# Mutating an antibody Fv against a rhodanese domain

The target is a rhodanese domain-containing protein from Actinomycetota.

Target sequence: MALGINNSPSIEPEQLEKLIQDGFKLIDVREQDEWNAGHHKSAEHIPMGMITDNMNKFKDSEKYIFVCRSGARSGRVTNFIASQDIESYNLSGGMKELQNFTEKIFNSEGNPGQII

Starting Fv, numbered sequentially along each chain: VH: EVQLVQSGAEVKKPGSSVKVSCKASGYTFDTQPYHWVRQAPGQGLEWIGYILEYLGVTKYAQKFQGRVTLTSDKSTSTAYMELSSLRSEDTAVYYCARGLGRNQAFAVWGQGTTVTVSS VL: DIQMTQSPSSLSASVGDRVTITCRASEHIENYLSWYQQKPGKVPKLLIYNAKSLQEGVPSRFSGSGSGTDFTLTISSLQPEDVATYYCQHGYRSPLTFGQGTRLEIK

Folding the sequences together gives this model.
């Protein structure tokens, strides 16, 4: 399968909450400092550099939404995971855009977070 | 068909470095990592690390951390392994190999590059 | 790191014999286990992946079994060309590791 660098499957931020309720798993691929500053409360953290070491955690029966700061890193991760026949989507606009559509952004101390 | 062709044999002195190349033939965009594995004379197979060009990710076995550098050049479909501060115990055949999907089984192997470290 | 222990280290058998080689992982690795054959002077060749799946082009006398921590490679009827060293390898997470190898010879 040829993967287009700029054409990852995607969803829009306003769809996220419904998709999470429908069982989609949100994976944040940003670095630890970005995650610590502010992340979606339903997200699991797997930095992009750890994705290949955590492949055994991705299940064929699950659906994944990948997010980074702006969508570029997570778009690459989405295409990579999709090439393994795992249903996955990039969150368009990343955490920068998502923060405008949710109140569920918290830092690692459990307080309101910031997207950096 | 994917093939992996490696650079030729090297003879090196202790303390120097070696850089081995691994060229994938044909233009096929893919997301499989290039793994590096070595085998000292009469010994078993030892995993060194991998580079996944598509994501820009590299991983190294702890034993080689700090001495090995894996790089790649997507324009030439070539991966490189550089091992520094060579010792006699680094004498081995060095292979590149490509994994299969999520299980990281090595279906395609380069022909191997013999590196001999002697004074 | 996950350690892979093969047994036996060497084995001598007659043509036609059923041969088994075992591999134990120090941790549960599900089915992320591969088997390789390496003939003298040759590069390793993938035989089995996902613990039990036969690689294309590999004779059907080779089979793999097991899951979790205990795995077996079986040659149902040994042939002269099967003289080689056999390695298991886990692909569960980095670092990937190989078993120490099992040398198989013909009596």
């Amino acid at each position: 399968m040829a993967l287009g660098i700029n054409n990852s499957p995607s969803i829009e931020p306003e769809q996220l909450e419904k998709l999470i309720q429908d069982g989609f798993k949100l994976i944040d691929v940003r670095e630890q400092d970005e995650w610590n500053a502010g992340h979606h409360k339903s997200a699991e953290h797997i930095p992009m550099g750890m994705i290949t070491d955590n492949m055994n955690k991705f299940k064929d029966s699950e659906k994944y939404i990948f997010v980074c700061r702006s969508g570029a890193r997570s778009g690459r991760v989405t295409n990579f995971i999709a090439s393994q026949d795992i249903e996955s989507y990039n969150l368009s606009g990343g955490m920068k855009e998502l923060q405008n559509f949710t109140e569920k952004i918290f830092n690692s101390e459990g307080n309101p977070g910031q997207i950096i | 068909e994917v093939q992996l062709v490696q650079s030729g044999a090297e003879v090196k002195k202790p303390g120097s470095s070696v850089k081995v190349s691994c060229k994938a033939s044909g233009y096929t965009f893919d997301t499989q990592p290039y793994h590096w594995v070595r085998q000292a004379p009469g010994q078993g197979l030892e995993w060194i690390g991998y580079i996944l060009e598509y994501l820009g990710v590299t991983k190294y076995a702890q034993k080689f951390q700090g001495r090995v550098t894996l790089t790649s050049d997507k324009s030439t479909s070539t991966a490189y392994m550089e091992l520094s501060s060579l010792r006699s115990e680094d004498t081995a055949v060095y292979y590149c190999a490509r994994g299969l999907g999520r299980n990281q089984a090595f279906a395609v192997w380069g022909q191997g590059t013999t590196v001999t470290v002697s004074s | 790191d996950i350690q892979m222990t093969q047994s036996p280290s060497s084995l001598s058998a007659s043509v036609g014999d059923r041969v088994t080689i075992t591999c134990r992982a120090s941790e549960h690795i599900e089915n992320y286990l591969s088997w390789y054959q390496q003939k003298p002077g040759k590069v390793p060749k993938l035989l089995i992946y996902n613990a039990k799946s036969l690689q294309e082009g590999v004779p059907s006398r080779f089979s793999g079994s097991g899951s979790g921590t205990d795995f077996t490679l079986t040659i149902s009827s040994l042939q002269p060309e099967d003289v080689a060293t056999y390695y298991c390898q886990h692909g569960y997470r980095s670092p990937l590791t190989f078993g120490q190898g099992t040398r198989l010879e013909i009596k």

All structures and effects on binding described here are computational predictions, not measurements.

## Variant 1

Heavy-chain L52G/light-chain Y92W sends computed binding sharply down. In the parent, heavy-chain Leu52 in CDR-H2 rests against the target's Phe80, while light-chain Tyr92 in CDR-L3 lies against the target's Asn56 and hydrogen-bonds to it through the backbone. The variant has no reliable pose. Glycine removes a hydrophobic side chain and tryptophan demands more room, so either could be responsible. The starting design remains the parent.

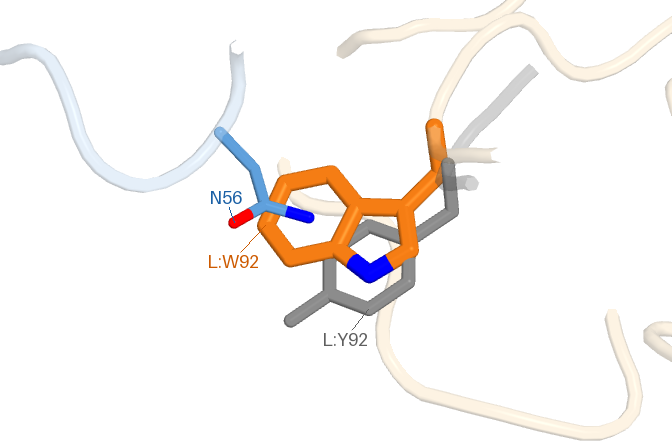
Light-chain Y92W near the target's Asn56, with the old side chain gray, the new one orange and target residues blue. Only one of the repeated predictions is pictured each time, with dashes for its possible hydrogen bonds; a bond that most other predictions lack is treated as absent in the text.

## Variant 2

Heavy-chain T31L/R102E is expected to hurt badly, and is discarded. Thr31 in CDR-H1 originally touches the target's Phe80 and hydrogen-bonds to its Ser83. Arg102 in CDR-H3 lies along the target's Met55, Gln84 and Ile86 and forms a salt bridge with its Asp60. The variant cannot be placed with confidence, but putting glutamate opposite an aspartate is the likelier cause.

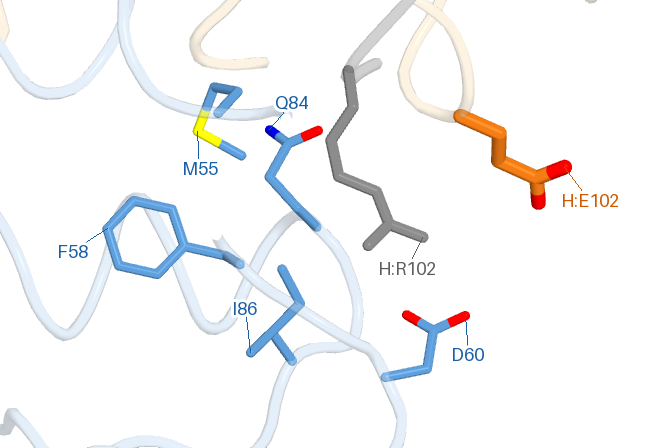
Heavy-chain R102E, laid onto the parent's pose, with the target's Met55, Phe58, Asp60, Gln84 and Ile86.

## Variant 3

With heavy-chain L55F/K59R, both in CDR-H2, computed binding holds about level. Phe55 keeps leucine's contacts with the target's Arg76, Val77 and Phe80 and also reaches its Met48 and Ile51. Arg59, like lysine, hydrogen-bonds to the target's Gly49 backbone and pairs with its Asp53. Heavy-chain Tyr54, however, loses its hold on the target's Asn79, so gains and losses may cancel. The parent stays.

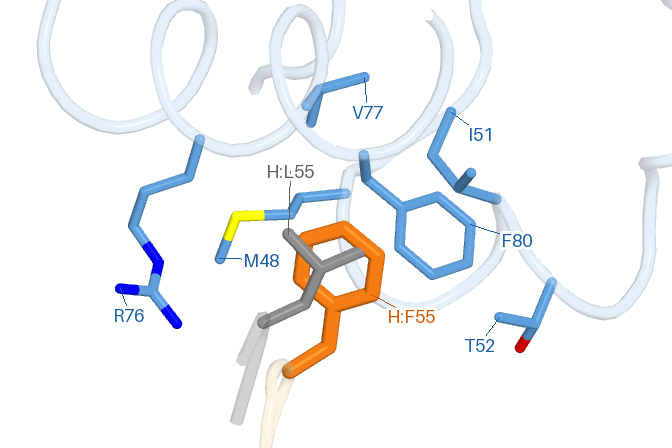
Heavy-chain L55F among the target's Met48, Ile51, Thr52, Arg76, Val77 and Phe80.

## Variant 4

Heavy-chain K59Y/light-chain S94I brings a steep drop in computed binding and leaves the pose uncertain. Both original residues engage the target's Asp53, heavy-chain Lys59 through a salt bridge and light-chain Ser94 through a hydrogen bond. Tyrosine lacks the charge and isoleucine the hydroxyl, which probably leaves that carboxylate short of partners. Neither mutation is kept.

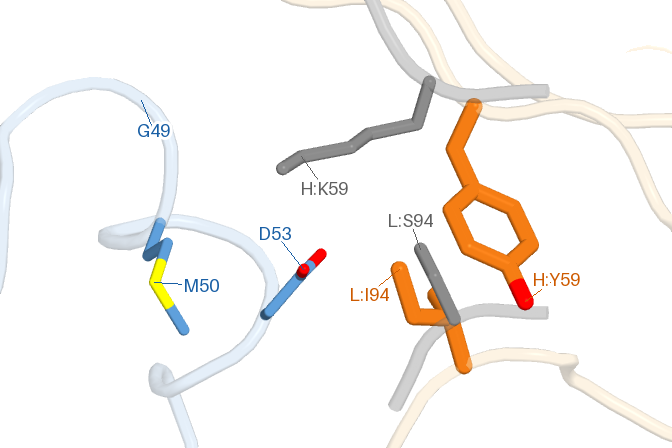
Heavy-chain K59Y and light-chain S94I with the target's Gly49, Met50 and Asp53.

## Variant 5

Heavy-chain T31L on its own is expected to help, and the variant becomes the parent. Leu31 gives up threonine's contact with the target's Phe80 and hydrogen bond to its Ser83, settling against its Asn79 instead. Heavy-chain Tyr54 also slips off the target's Phe80. These contacts do not explain the gain, though a larger nonpolar side chain may cover this helix better. The result points to R102E as the problem in variant 2.

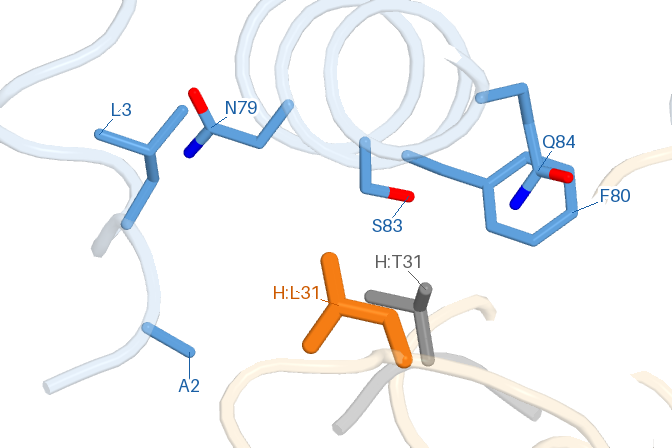
Heavy-chain T31L near the target's Asn79, Phe80, Ser83 and Gln84.

## Variant 6

Adding heavy-chain V57I/G101K makes computed binding go up. In CDR-H2, the extra carbon of Ile57 extends valine's contact with the target's Gly49 to its Thr52. In CDR-H3, Gly101 only grazes the target's Gln84, whereas Lys101 hydrogen-bonds to the target's Ser83 backbone and forms a salt bridge with its Asp85. Either the added packing or the new charge pair could account for the gain, and both mutations pass into the new parent.

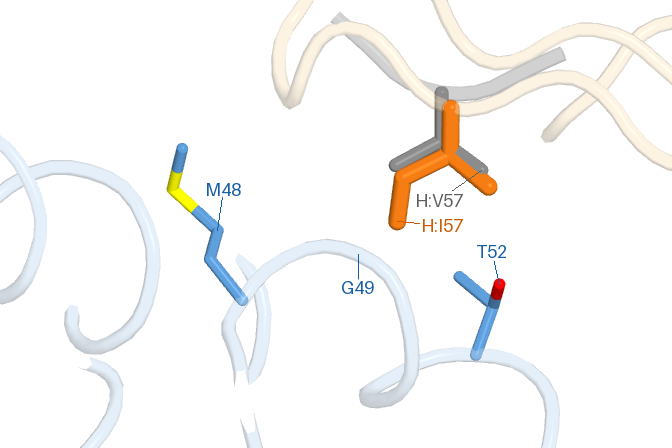
Heavy-chain V57I beside the target's Met48, Gly49 and Thr52.

## Variant 7

Heavy-chain L55I/R102K is expected to hurt a great deal. Ile55 trades the target's Val77 for its Met48. Lys102 keeps the salt bridge to the target's Asp60, but loses arginine's contacts with its Met55 and Ile86 and leans on its Asp85. Heavy-chain Tyr50 and light-chain Ser94 also lose hydrogen bonds to the target's Asp53. Both swaps preserve chemical character, so side-chain shape seems to matter at one or both sites. The parent is retained.

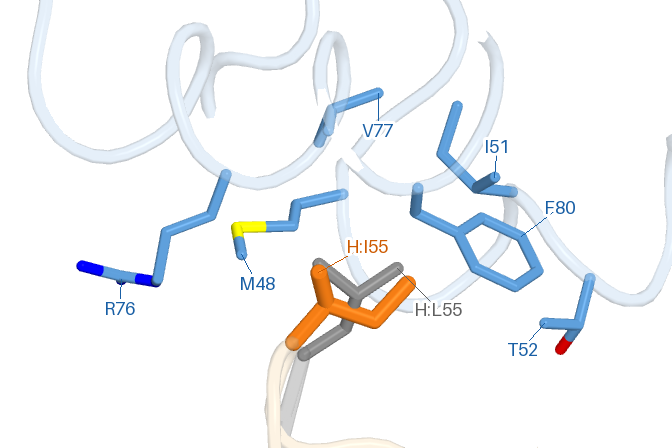
Heavy-chain L55I among the target's Met48, Ile51, Thr52, Arg76, Val77 and Phe80.

## Variant 8

Heavy-chain N103S leaves computed binding essentially unchanged. Neither asparagine nor serine makes a lasting target contact from this CDR-H3 position, which probably explains the indifference. Heavy-chain Tyr54 picks up a contact with the target's Ile5, to no evident benefit, and the mutation is not adopted.

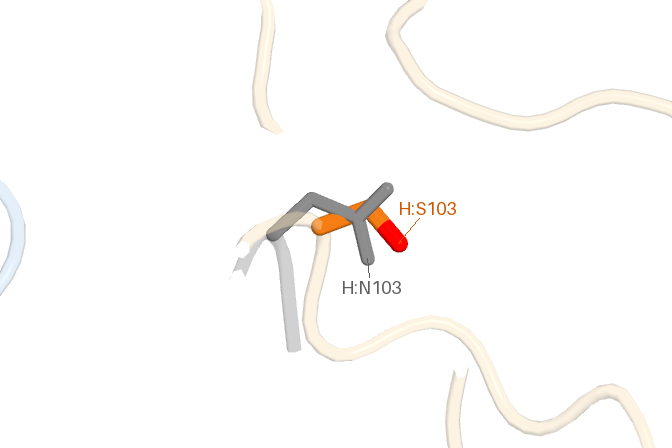
Heavy-chain N103S, with no target residue close enough to be drawn.

## Variant 9

Computed binding falls steeply with heavy-chain Y54F/I57Y, and the pair is dropped. The parent's Tyr54 lies against the target's Arg76, Asn79 and Phe80 and hydrogen-bonds to that asparagine, while Ile57 sits against the target's Gly49 and Thr52. No dependable pose emerges for the variant. Phenylalanine removes a hydroxyl, and a tyrosine ring may be too bulky at position 57.

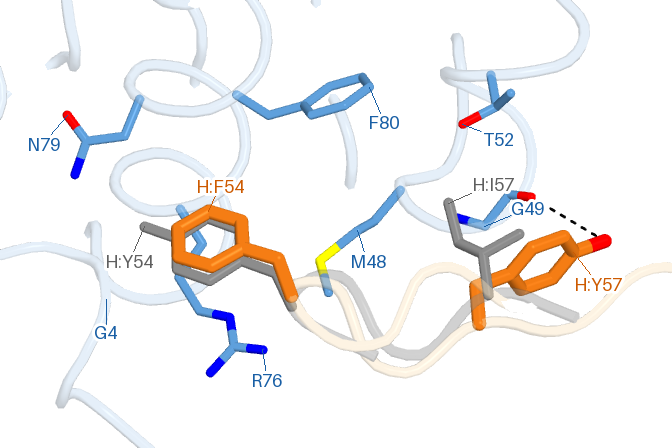
Heavy-chain Y54F/I57Y with target residues including Gly49, Thr52, Arg76, Asn79 and Phe80.

## Variant 10

Heavy-chain L31I/Y54F is expected to hurt, so the parent stands. Leu31 touches the target's Phe80 in the current parent's model, and Ile31 adds its Ser83. Phe54 keeps tyrosine's packing, but exchanges the hydrogen bond to the target's Asn79 for a backbone one to its Arg76. These modest shifts do not clearly explain the decline. Because a pose survives with Phe54 here, I57Y looks the more disruptive half of variant 9.

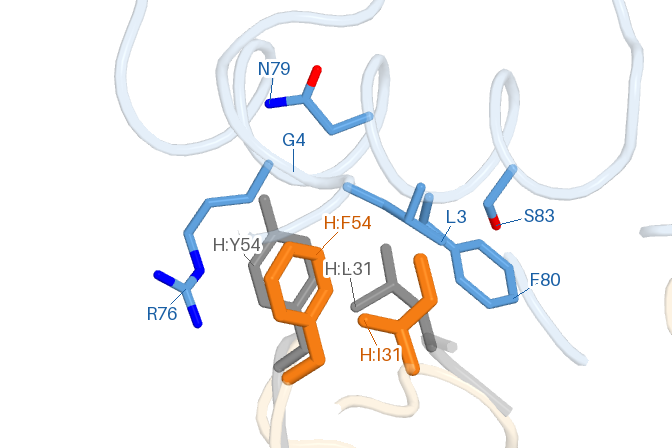
Heavy-chain L31I/Y54F near the target's Arg76, Asn79, Phe80 and Ser83.

## Variant 11

With heavy-chain I57Q/light-chain R93N, computed binding goes far down. Heavy-chain Gln57 still touches the target's Gly49, but replaces isoleucine's packing on its Thr52 with hydrogen bonds. Meanwhile, heavy-chain Tyr50 and Lys59 lose their own hydrogen bonds to the target's Thr52 and Gly49, suggesting that glutamine disturbs an existing polar network. In CDR-L3, light-chain Arg93 only brushes the target's Asp53 and Asn56, and Asn93 just the aspartate, but losing a positive charge there may also count. Both mutations are rejected.

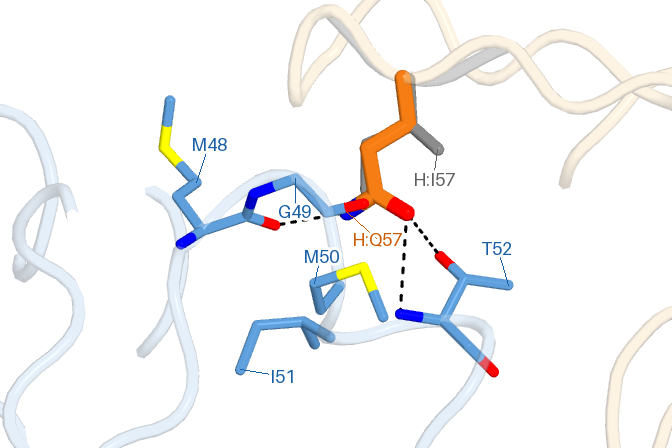
Heavy-chain I57Q alongside the target's Met48, Gly49, Met50, Ile51 and Thr52.

## Variant 12

Heavy-chain F29Y is expected to make little difference. Neither ring at this CDR-H1 position keeps steady contact with the target, so the added hydroxyl apparently has nothing to offer the interface. The parent keeps Phe29.

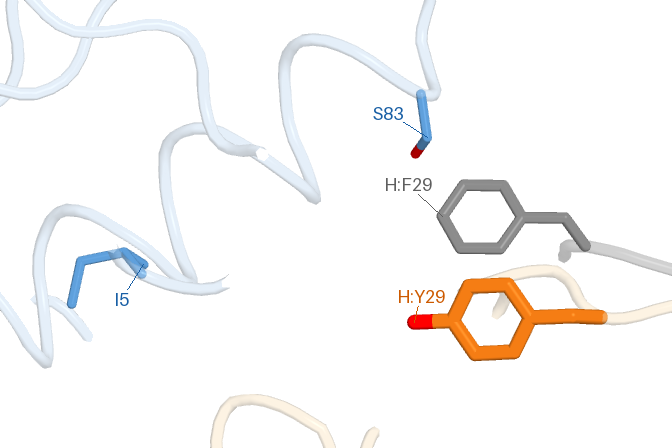
Heavy-chain F29Y with the target's Ile5 and Ser83.

## Variant 13

Heavy-chain L52Y/light-chain Y92N lowers computed binding and is set aside. Heavy-chain Tyr52 keeps leucine's contact with the target's Phe80 and adds its Thr52, but heavy-chain Leu55 comes away from the target's Arg76 and Val77, perhaps crowded by the ring. Light-chain Asn92 hydrogen-bonds to the target's Asn56 without covering it as tyrosine does. Either loss of packing could outweigh the new contact.

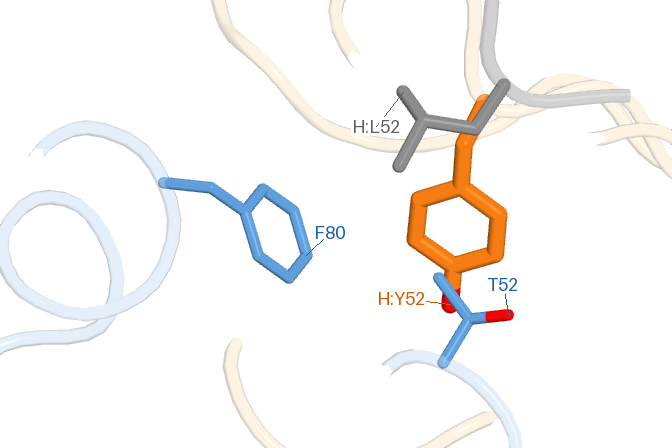
Heavy-chain L52Y with the target's Thr52 and Phe80.

## Variant 14

Heavy-chain Y50S/L55V, which shrinks two CDR-H2 side chains, is expected to hurt. Tyr50 packs against the target's Thr52 and hydrogen-bonds to both it and the target's Asp53, while Ser50 holds neither. Val55 keeps the target's Phe80 and gains its Met48, but loses its Arg76 and Val77. Both replacements seem too short to do the work of the originals, and the parent is unchanged.

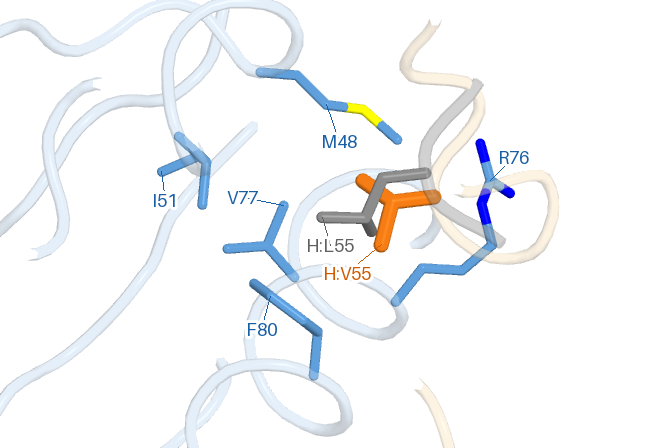
Heavy-chain L55V with the target's Met48, Ile51, Arg76, Val77 and Phe80.

## Variant 15

Computed binding goes down with heavy-chain I57V/light-chain G91N, and neither is carried forward. Returning to valine forfeits the contact with the target's Thr52. Light-chain position 91, in CDR-L3, has no stable target contact as glycine or asparagine. Even so, heavy-chain Lys101 loses its hydrogen bond to the target's Ser83, and heavy-chain Arg102 leaves the target's Ile86. The result fits a preference for Ile57, although light-chain Asn91 could be nudging CDR-H3.

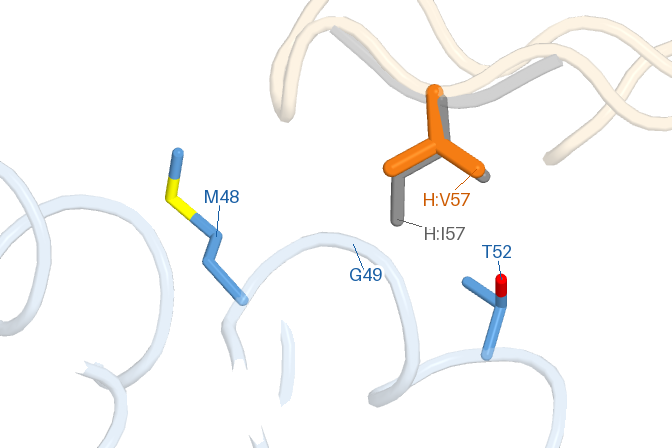
Heavy-chain I57V beside the target's Met48, Gly49 and Thr52.

## Variant 16

Heavy-chain P33L/Y54I raises computed binding and gives a new parent. Pro33 in CDR-H1 has no regular target contact, whereas Leu33 reaches the target's Phe80. Ile54 gives up tyrosine's contacts with the target's Asn79 and Phe80, but still lies against its Arg76 and gains a backbone hydrogen bond to it. Heavy-chain Leu31 now touches the target's Asn79 and Ser83, and heavy-chain Leu55 adds its Met48. The gain plausibly comes from this repacking, though neither mutation can be credited alone.

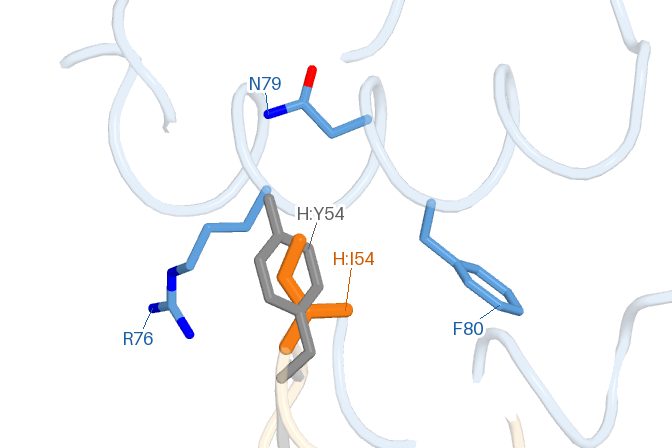
Heavy-chain Y54I with the target's Arg76, Asn79 and Phe80.

## Variant 17

Heavy-chain G56D leaves computed binding about where it was. Gly56 in CDR-H2 has no persistent target contact, while Asp56 forms a salt bridge with the target's Arg76. Heavy-chain Ile54 and Lys101 gain some packing too, so the contacts do not explain the flat result. The cost of stripping water from the charged groups may offset their attraction. The mutation is not kept.

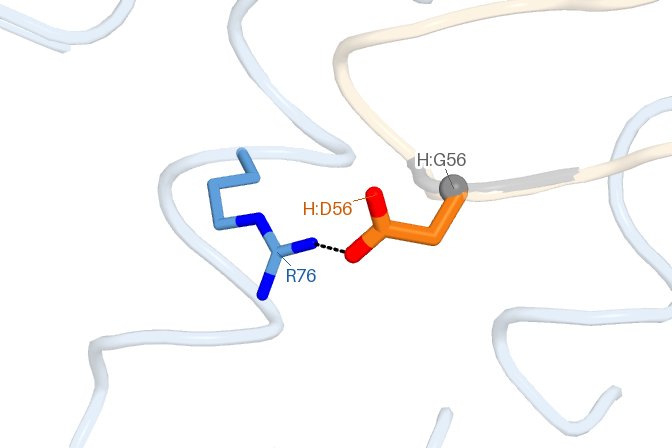
Heavy-chain G56D with the target's Arg76.

## The resulting design

Variant 16 is the best overall, carrying heavy-chain T31L/P33L/Y54I/V57I/G101K and the original light chain. Its computed binding is far above that of the starting design, and its interface is confidently modelled.

Final sequence: VH: EVQLVQSGAEVKKPGSSVKVSCKASGYTFDLQLYHWVRQAPGQGLEWIGYILEILGITKYAQKFQGRVTLTSDKSTSTAYMELSSLRSEDTAVYYCARGLKRNQAFAVWGQGTTVTVSS VL: DIQMTQSPSSLSASVGDRVTITCRASEHIENYLSWYQQKPGKVPKLLIYNAKSLQEGVPSRFSGSGSGTDFTLTISSLQPEDVATYYCQHGYRSPLTFGQGTRLEIK

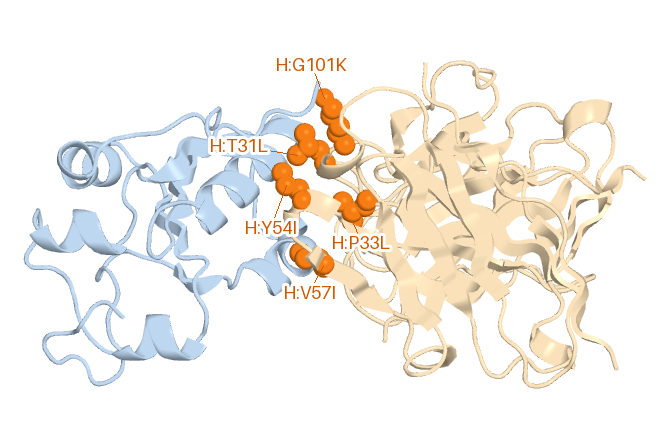
The whole final complex, with the target pale blue, the binder pale orange and side chains that differ from the start as orange spheres.

## What the predictions favor

Over the target's helix from Arg76 to Ser83, the predictions favor aliphatic side chains: leucine at heavy-chain positions 31, 33, 52 and 55, and isoleucine at 54. Heavy-chain Leu33, Leu52 and Leu55 surround the target's Phe80, and Leu55 also reaches its Met48, Ile51 and Val77. Isoleucine at heavy-chain 57 suits the target's Gly49 and Thr52.

The target's aspartates favor positive partners: heavy-chain Lys59 for Asp53, Lys101 for Asp85 and Arg102 for Asp60. Hydroxyl groups supply further hydrogen bonds, from heavy-chain Tyr50 to the target's Thr52 and from light-chain Ser94 to its Asp53. Light-chain Tyr32 and Tyr92 cover the target's Asn56 with their rings.

The predictions argue against an acid at heavy-chain 102 and against removing the partners of the target's Asp53. They also disfavor shrinking heavy-chain 50, 52 or 55, a ring at 52, beta-branching at 55, and bulky or polar residues at 57. These warnings come from paired mutations, so individual blame remains an inference. Single mutations at heavy-chain 29, 56 and 103 bring no clear predicted gain, even when one adds a salt bridge.